# Editing a minibinder against a C-type lectin domain

Target, a C-type lectin domain-containing protein from Myripristis murdjan: MTDRCQLRLFFLCYNEPLVLVRENKTWEEALASCRALAADHDAEPDAFRNHRYDLASLLSDSDYAYARTQIQSATTDEVWMGLRFLAGGWLWVNGDGVQHDGLPPHPEARRRCGALAKSGDDSWTIRDCSERRNFLCLQRT

Starting binder, 75 residues: SREVEERIERLLERVRKLIEAGDTESDEFRQAVRELIEAMKQVDLETVRRLLVRFIDKLPVPFQEHLVRLRRAGQ

The two are predicted to dock like this:
Amino acid sequence: MTDRCQLRLFFLCYNEPLVLVRENKTWEEALASCRALAADHDAEPDAFRNHRYDLASLLSDSDYAYARTQIQSATTDEVWMGLRFLAGGWLWVNGDGVQHDGLPPHPEARRRCGALAKSGDDSWTIRDCSERRNFLCLQRT
Amino acid sequence: SREVEERIERLLERVRKLIEAGDTESDEFRQAVRELIEAMKQVDLETVRRLLVRFIDKLPVPFQEHLVRLRRAGQ
């Protein structure tokens, strides 16, 4: 039987790559929550820091398929992921390029955040960033 | 260049701290923003977006959009 962390802060002691957070938050609040997971204990003041977790960036079909198996206990039908329109372009919050066909090049203001669906033929959608949903965090490598 | 990217990151952090402190009408803030925009001109827009997204939870999206508009205006 593996040891569990003694902390009550809900961070991963076993370096879990994906973490479903079953709290309803806007996209930006969800991103901040992911970035606070396992907040480093040796952070330097004023230093630009790399986060241990971020909203999930999902690039391949196998990434999507695996992530969908991990979100089935979500209390919302879709969960936030790290797809965002910013400053004239779509991007993943980890910095990777976006390879999705079907993303509008000039999305409406209320359709600028990506979400992962628990079920259905389409694995992802774009939604209003202010909607409150559960969200998926991915550990940076 | 990585040196320019690191400078942009430091300036973004500086601007973030000034905004959190409510110090957005000072000469220090104006100078930090000016230096940030000048550094942003030295890299392409895709690099700027990649750096900005690292701060998206700390620098409001409307402010980030404004920085990009100022970068473009300075060409």

The target site combines helical residues (W27, E28, L31, A32, R35), strand residues (including R84, L86 and L91) and loop residues (including D46, F48, A87 and V93). The binder meets it with helices 1, 3 and 4 and the loop between the last two.

Every structure and effect described here is a computer prediction, not a measurement. Each step edits the current lead, initially the starting binder, and is compared with it.

## Step 1: V53A

V53A, in helix 3, is expected to help. Alanine keeps the backbone hydrogen bond to target R35 and the contact with target L91, but loses target V93, while binder R49 slips off L91. These losses do not explain the gain, though alanine generally suits helices better than valine. This variant becomes the current lead.

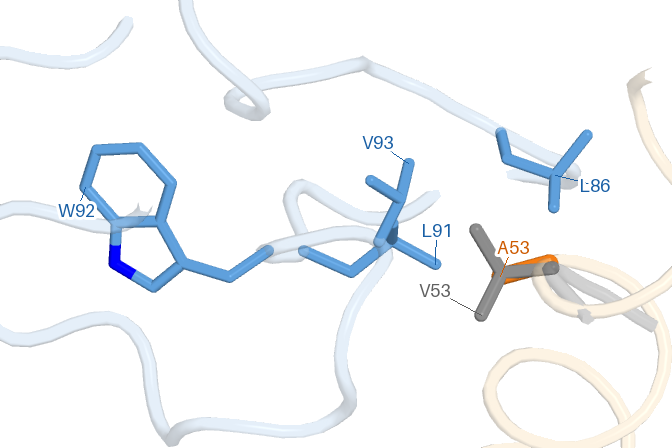
V53A beside target L86, L91, W92 and V93, with the old side chain gray, the new one orange and target residues blue. Dashes in these pictures mark polar contacts in a single prediction; only those that persist from model to model count as bonds in the text.

## Step 2: E9D, Q64N, E65F

Together, E9D, Q64N and E65F are expected to hurt badly, and no reliable bound structure emerges. In the lead, binder E9 rests on target F48, Q64 grazes target L86, and E65 hydrogen-bonds to the backbone of target A87. Phenylalanine's side chain cannot make that bond, one possible cause among three.

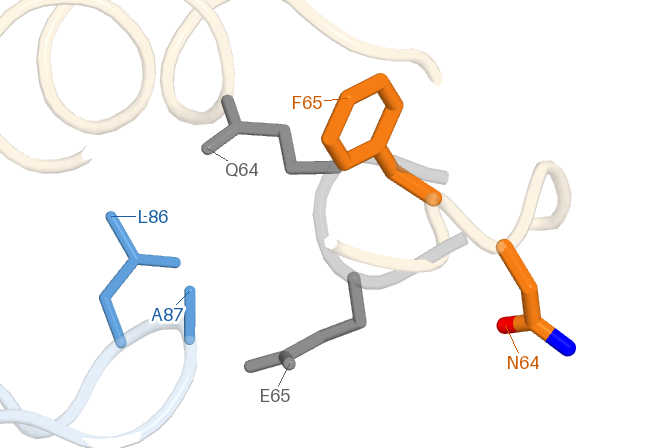
E65F and Q64N, overlaid on the earlier pose near target L86 and A87.

## Step 3: E9Q, F55M, V68K

A large setback is expected from E9Q, F55M and V68K. All three positions keep their target partners, F48 or A87, and binder M55 adds target A47. However, helix 4 loses packing of V61 against target L86 and E65 against target A87, which may matter more.

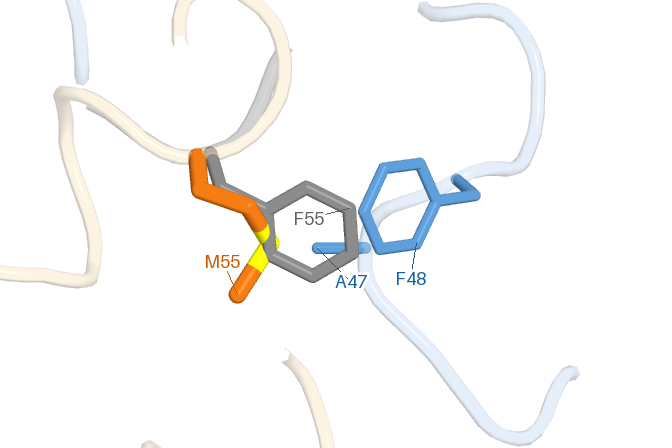
F55M beside target A47 and F48.

## Step 4: E20A

E20A is expected to make little difference. Neither side chain at this helix 1 position contacts the target consistently, and the lead stays.

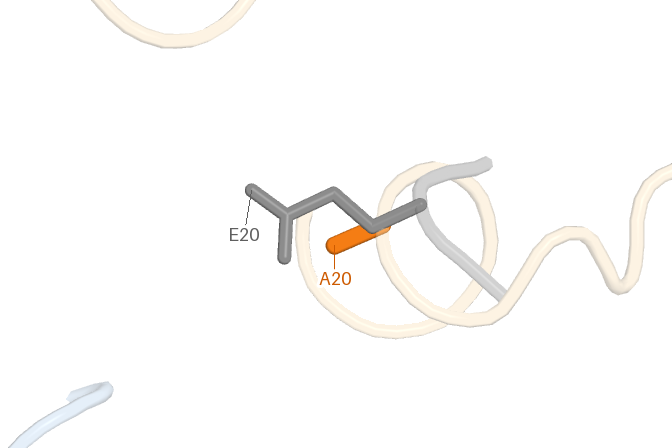
E20A, with no target residue near enough to draw.

## Step 5: I56V, Q64F, E65F

The trio I56V, Q64F and E65F is expected to hurt greatly, leaving the binder's placement uncertain. Binder I56 had nestled against target W27, L31 and L86. Valine offers that hydrophobic patch less surface, and F65 again removes a hydrogen-bonding group; either could contribute.

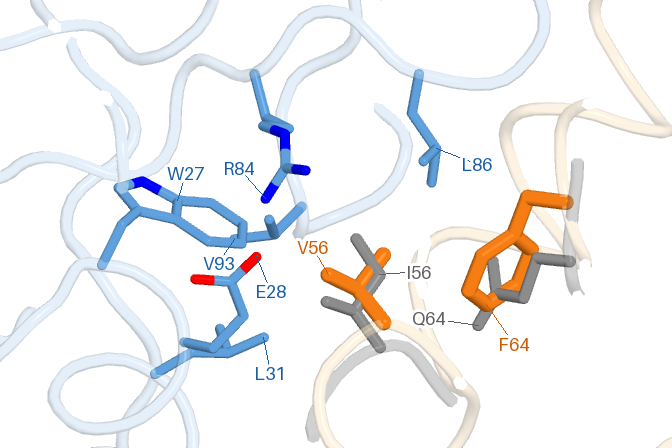
I56V and Q64F with target W27, L31, R84 and L86.

## Step 6: L52A

On its own, L52A is expected to hurt severely, with no dependable complex predicted. This helix 3 leucine only brushes target L86, so contacts hardly explain the result. It may instead support the binder's own fold.

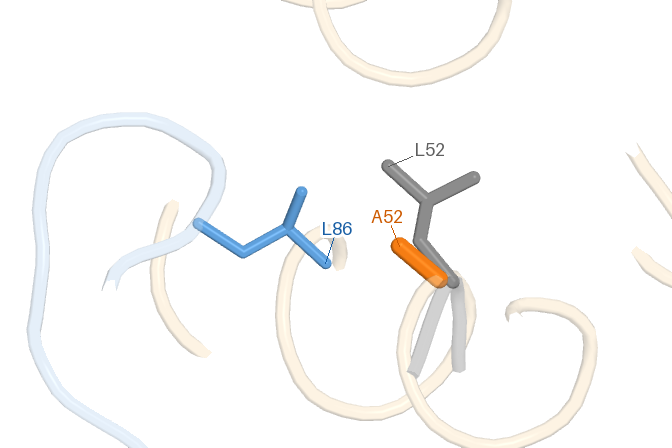
L52A near target L86.

## Step 7: E9D, R54K, V61R

Combining E9D, R54K and V61R is expected to hurt heavily, and the pose becomes unreliable. Binder V61 had lain against target R84 and L86, so arginine there could repel R84. The other edits cloud this inference, since binder E9 touched target F48 and binder R54's backbone bonded to target R35.

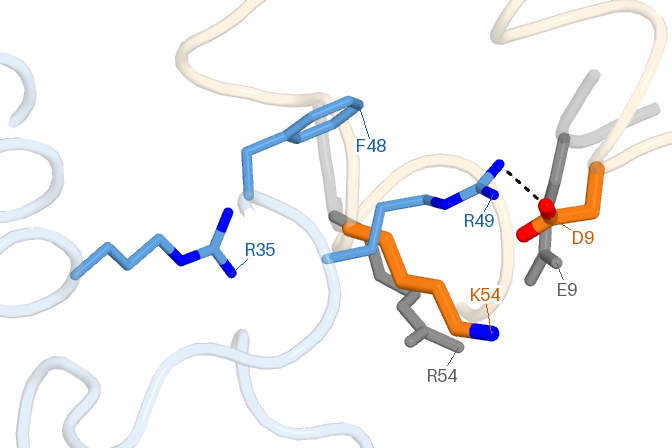
R54K and E9D near target R35, F48 and R49.

## Step 8: I56L

The loop edit I56L is expected to help. Leucine holds target W27 and L86 but gives up L31, and binder V61 leaves target L86. Contacts alone do not account for the benefit; leucine's different branching may fit the patch more comfortably. The current lead now carries V53A and I56L.

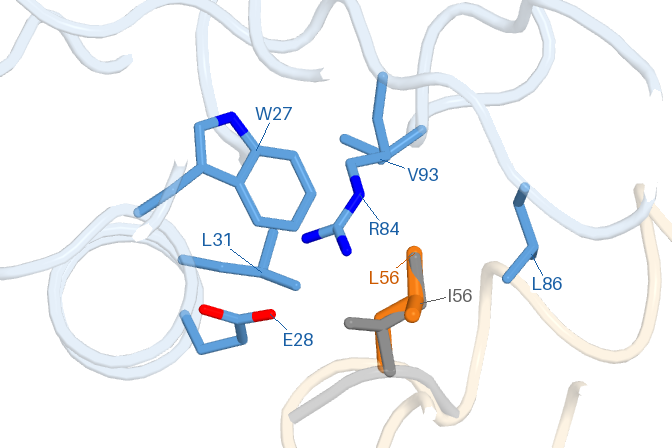
I56L among target W27, L31, L86 and V93.

## Step 9: E65Q

E65Q, in helix 4, is expected to hurt substantially. The packing and hydrogen bond with target A87 both vanish, and glutamine merely skims target R112. Since the two side chains are similar in size, the charged carboxylate, a stronger hydrogen-bond acceptor, probably matters.

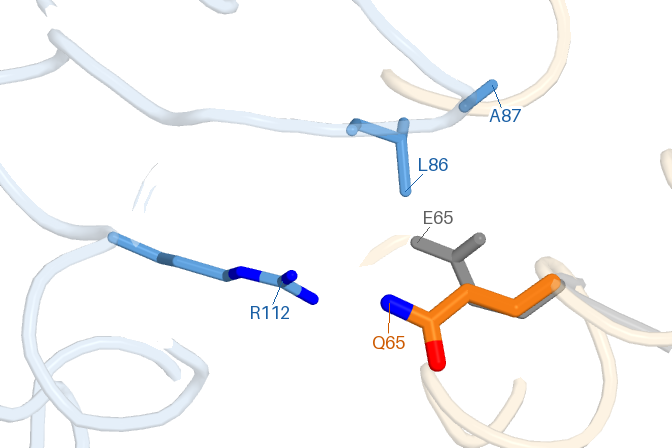
E65Q with target L86, A87 and R112.

## Step 10: E13D, R49N, K58Q

E13D, R49N and K58Q are jointly expected to hurt a great deal. Binder R49 had bonded to target A87's backbone and stretched across A87, G89 and L91; the shorter asparagine makes only glancing contact. Binder E65 loses its bond to A87 too, while D13 grazes target F48 and Q58 drifts from it. Loosening around A87 is a plausible cause.

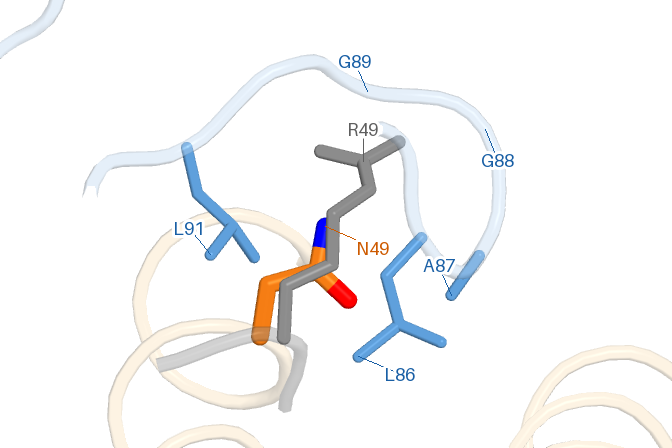
R49N against target L86, A87, G89 and L91.

## Step 11: L59I

Little change is expected from L59I. This loop position has no lasting target contact with either residue. Binder R49 gains packing on target L86 without evident benefit, and the edit is dropped.

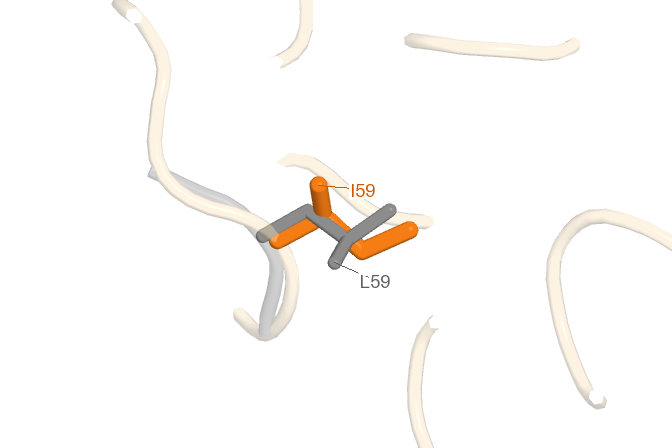
L59I, with no target residue in drawing range.

## Step 12: E13N, E46D, Q64L

As a set, E13N, E46D and Q64L are expected to help. Binder E13 had placed a negative charge near target D46, whereas neutral asparagine hydrogen-bonds to it. Binder D46 and L64 make no persistent target contact, and binder E65 gains target L86. Relieving repulsion is an attractive explanation, but no edit is tested alone. All three join the current lead.

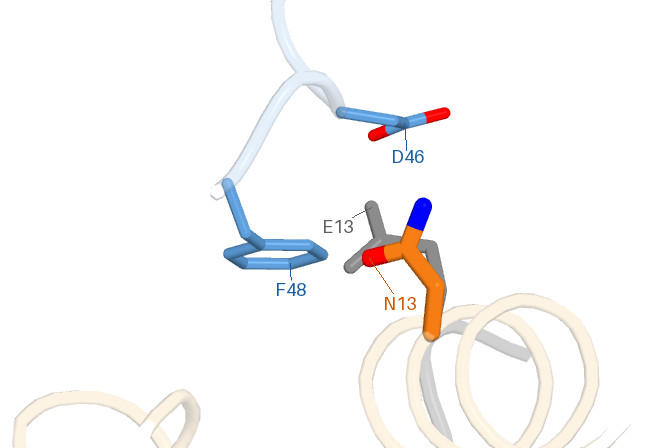
E13N beside target D46 and F48.

## Step 13: R49Q, R54N, D57S

With R49Q, R54N and D57S, the change is expected to hurt sharply. Binder Q49 keeps hydrogen bonds to the backbone of target L86 and A87 but loses arginine's packing. Binder S57 reduces a salt bridge with target R35 to a hydrogen bond, and N54 picks up target F48. Retaining hydrogen bonds seems insufficient when packing and charge pairing go.

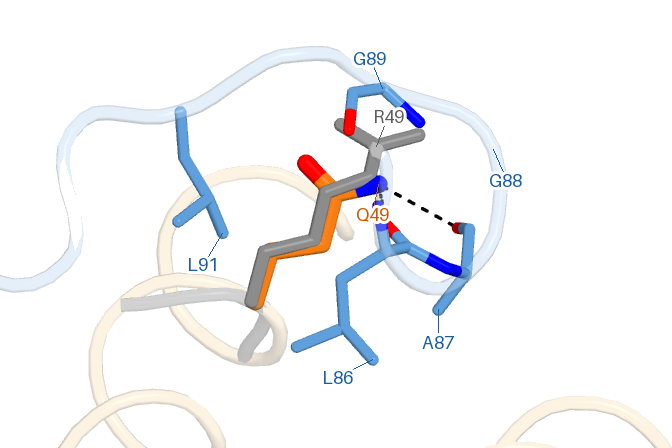
R49Q near target L86, A87, G89 and L91.

## Step 14: E6A, L45R, D57L

Major harm is expected from E6A, L45R and D57L. Binder position 6 stays off the target, and position 45 loses a faint touch on target A87. Binder L57 lies against target E28, L31 and A32 but cannot pair with R35, suggesting again that the salt bridge matters.

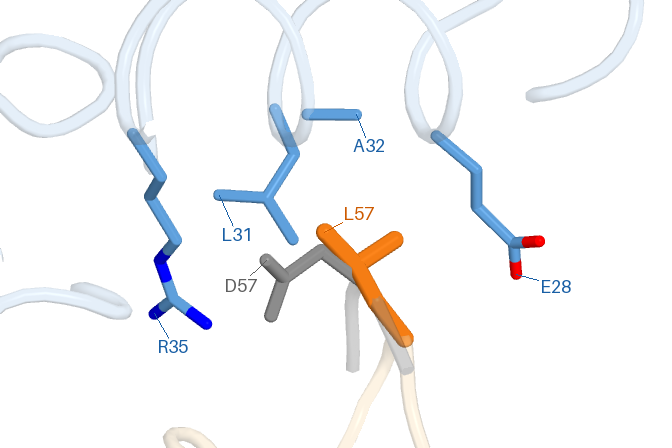
D57L beside target E28, L31, A32 and R35.

## Step 15: L56N

L56N is expected to hurt markedly. Asparagine gains a hydrogen bond to target R84 and touches L31, but abandons W27 and L86. The polar bond apparently cannot repay the lost hydrophobic packing.

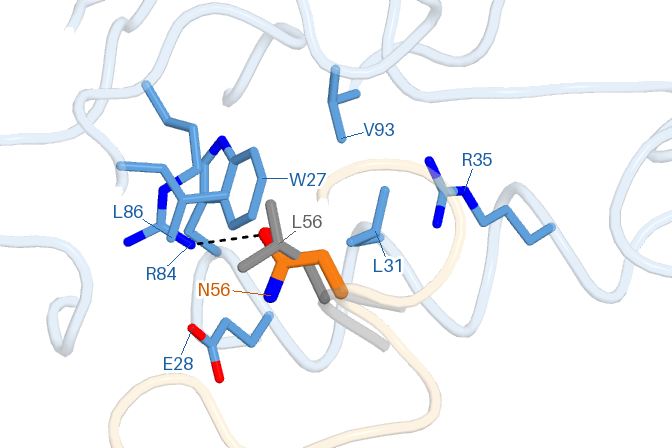
L56N among target W27, L31, R84 and L86.

## Step 16: E9M, L56R, D57P

Taken together, E9M, L56R and D57P are expected to hurt badly, yielding no trustworthy pose. Binder E9 has no stable target contact in this lead. The other edits likely matter more, putting a charge where leucine met target W27 and L86 and removing the partner of target R35.

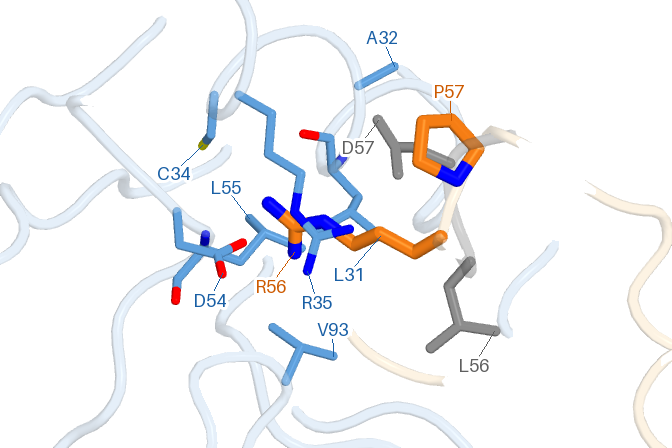
L56R and D57P, overlaid on the earlier pose near target L31, A32 and R35.

## Step 17: E6D, R49Q, A53E

E6D, R49Q and A53E are expected to hurt greatly, and no convincing complex forms. Binder E6 lies off the interface, but Q49 shortens the side chain spanning target A87, G89 and L91. Binder E53 adds bulk and charge where alanine, in this lead, meets target L91 and V93. Either could be responsible.

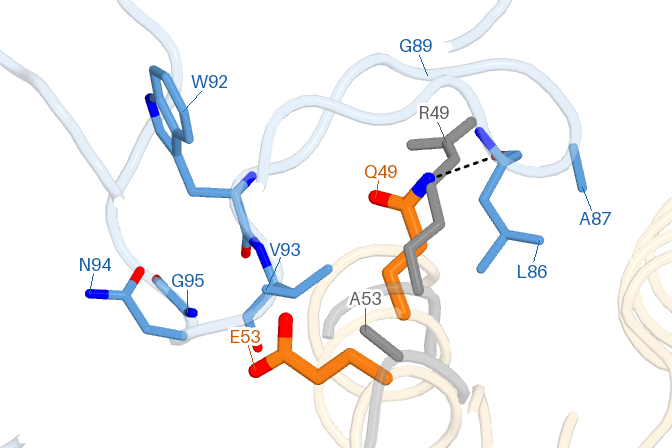
R49Q and A53E near target L86, A87, G89 and V93.

## The final design

The best design is the lead from step 12, carrying E13N, E46D, V53A, I56L and Q64L: SREVEERIERLLNRVRKLIEAGDTESDEFRQAVRELIEAMKQVDLDTVRRLLARFLDKLPVPFLEHLVRLRRAGQ

It is predicted to be far better than the start, with a confidently modelled interface that includes a salt bridge from binder K17 to target D46.

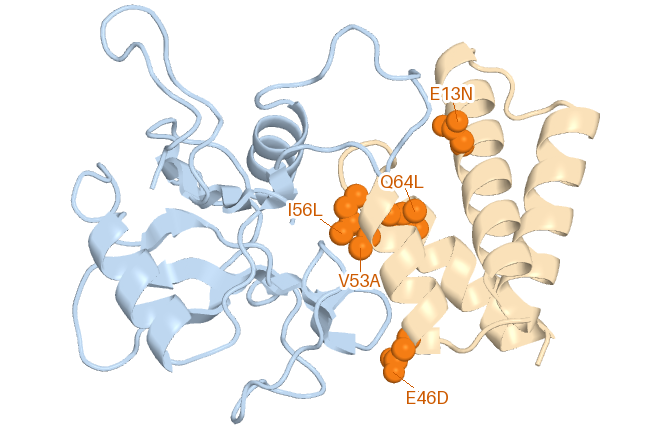
The final complex, with the target pale blue, the binder pale orange and side chains changed from the start as orange spheres.

## What this target wants

The predictions favor a hydrophobic center flanked by specific polar contacts. Single edits support leucine at binder position 56 against target W27 and L86, alanine at 53 against target L91, glutamate at 65 for target A87's backbone, and retaining leucine at 52.

Combined edits suggest, less firmly, arginine at binder position 49 along target L86 to L91, aspartate at 57 opposite target R35, and a neutral hydrogen-bond donor at 13 beside target D46. Binder F55 and V68 add nonpolar contact with target F48 and A87, respectively.

The predictions argue against polar residues at binder position 56, trimming L52 and neutralizing E65. More tentatively, they disfavor shortening binder R49, removing D57's charge, or placing a large charged side chain at 53.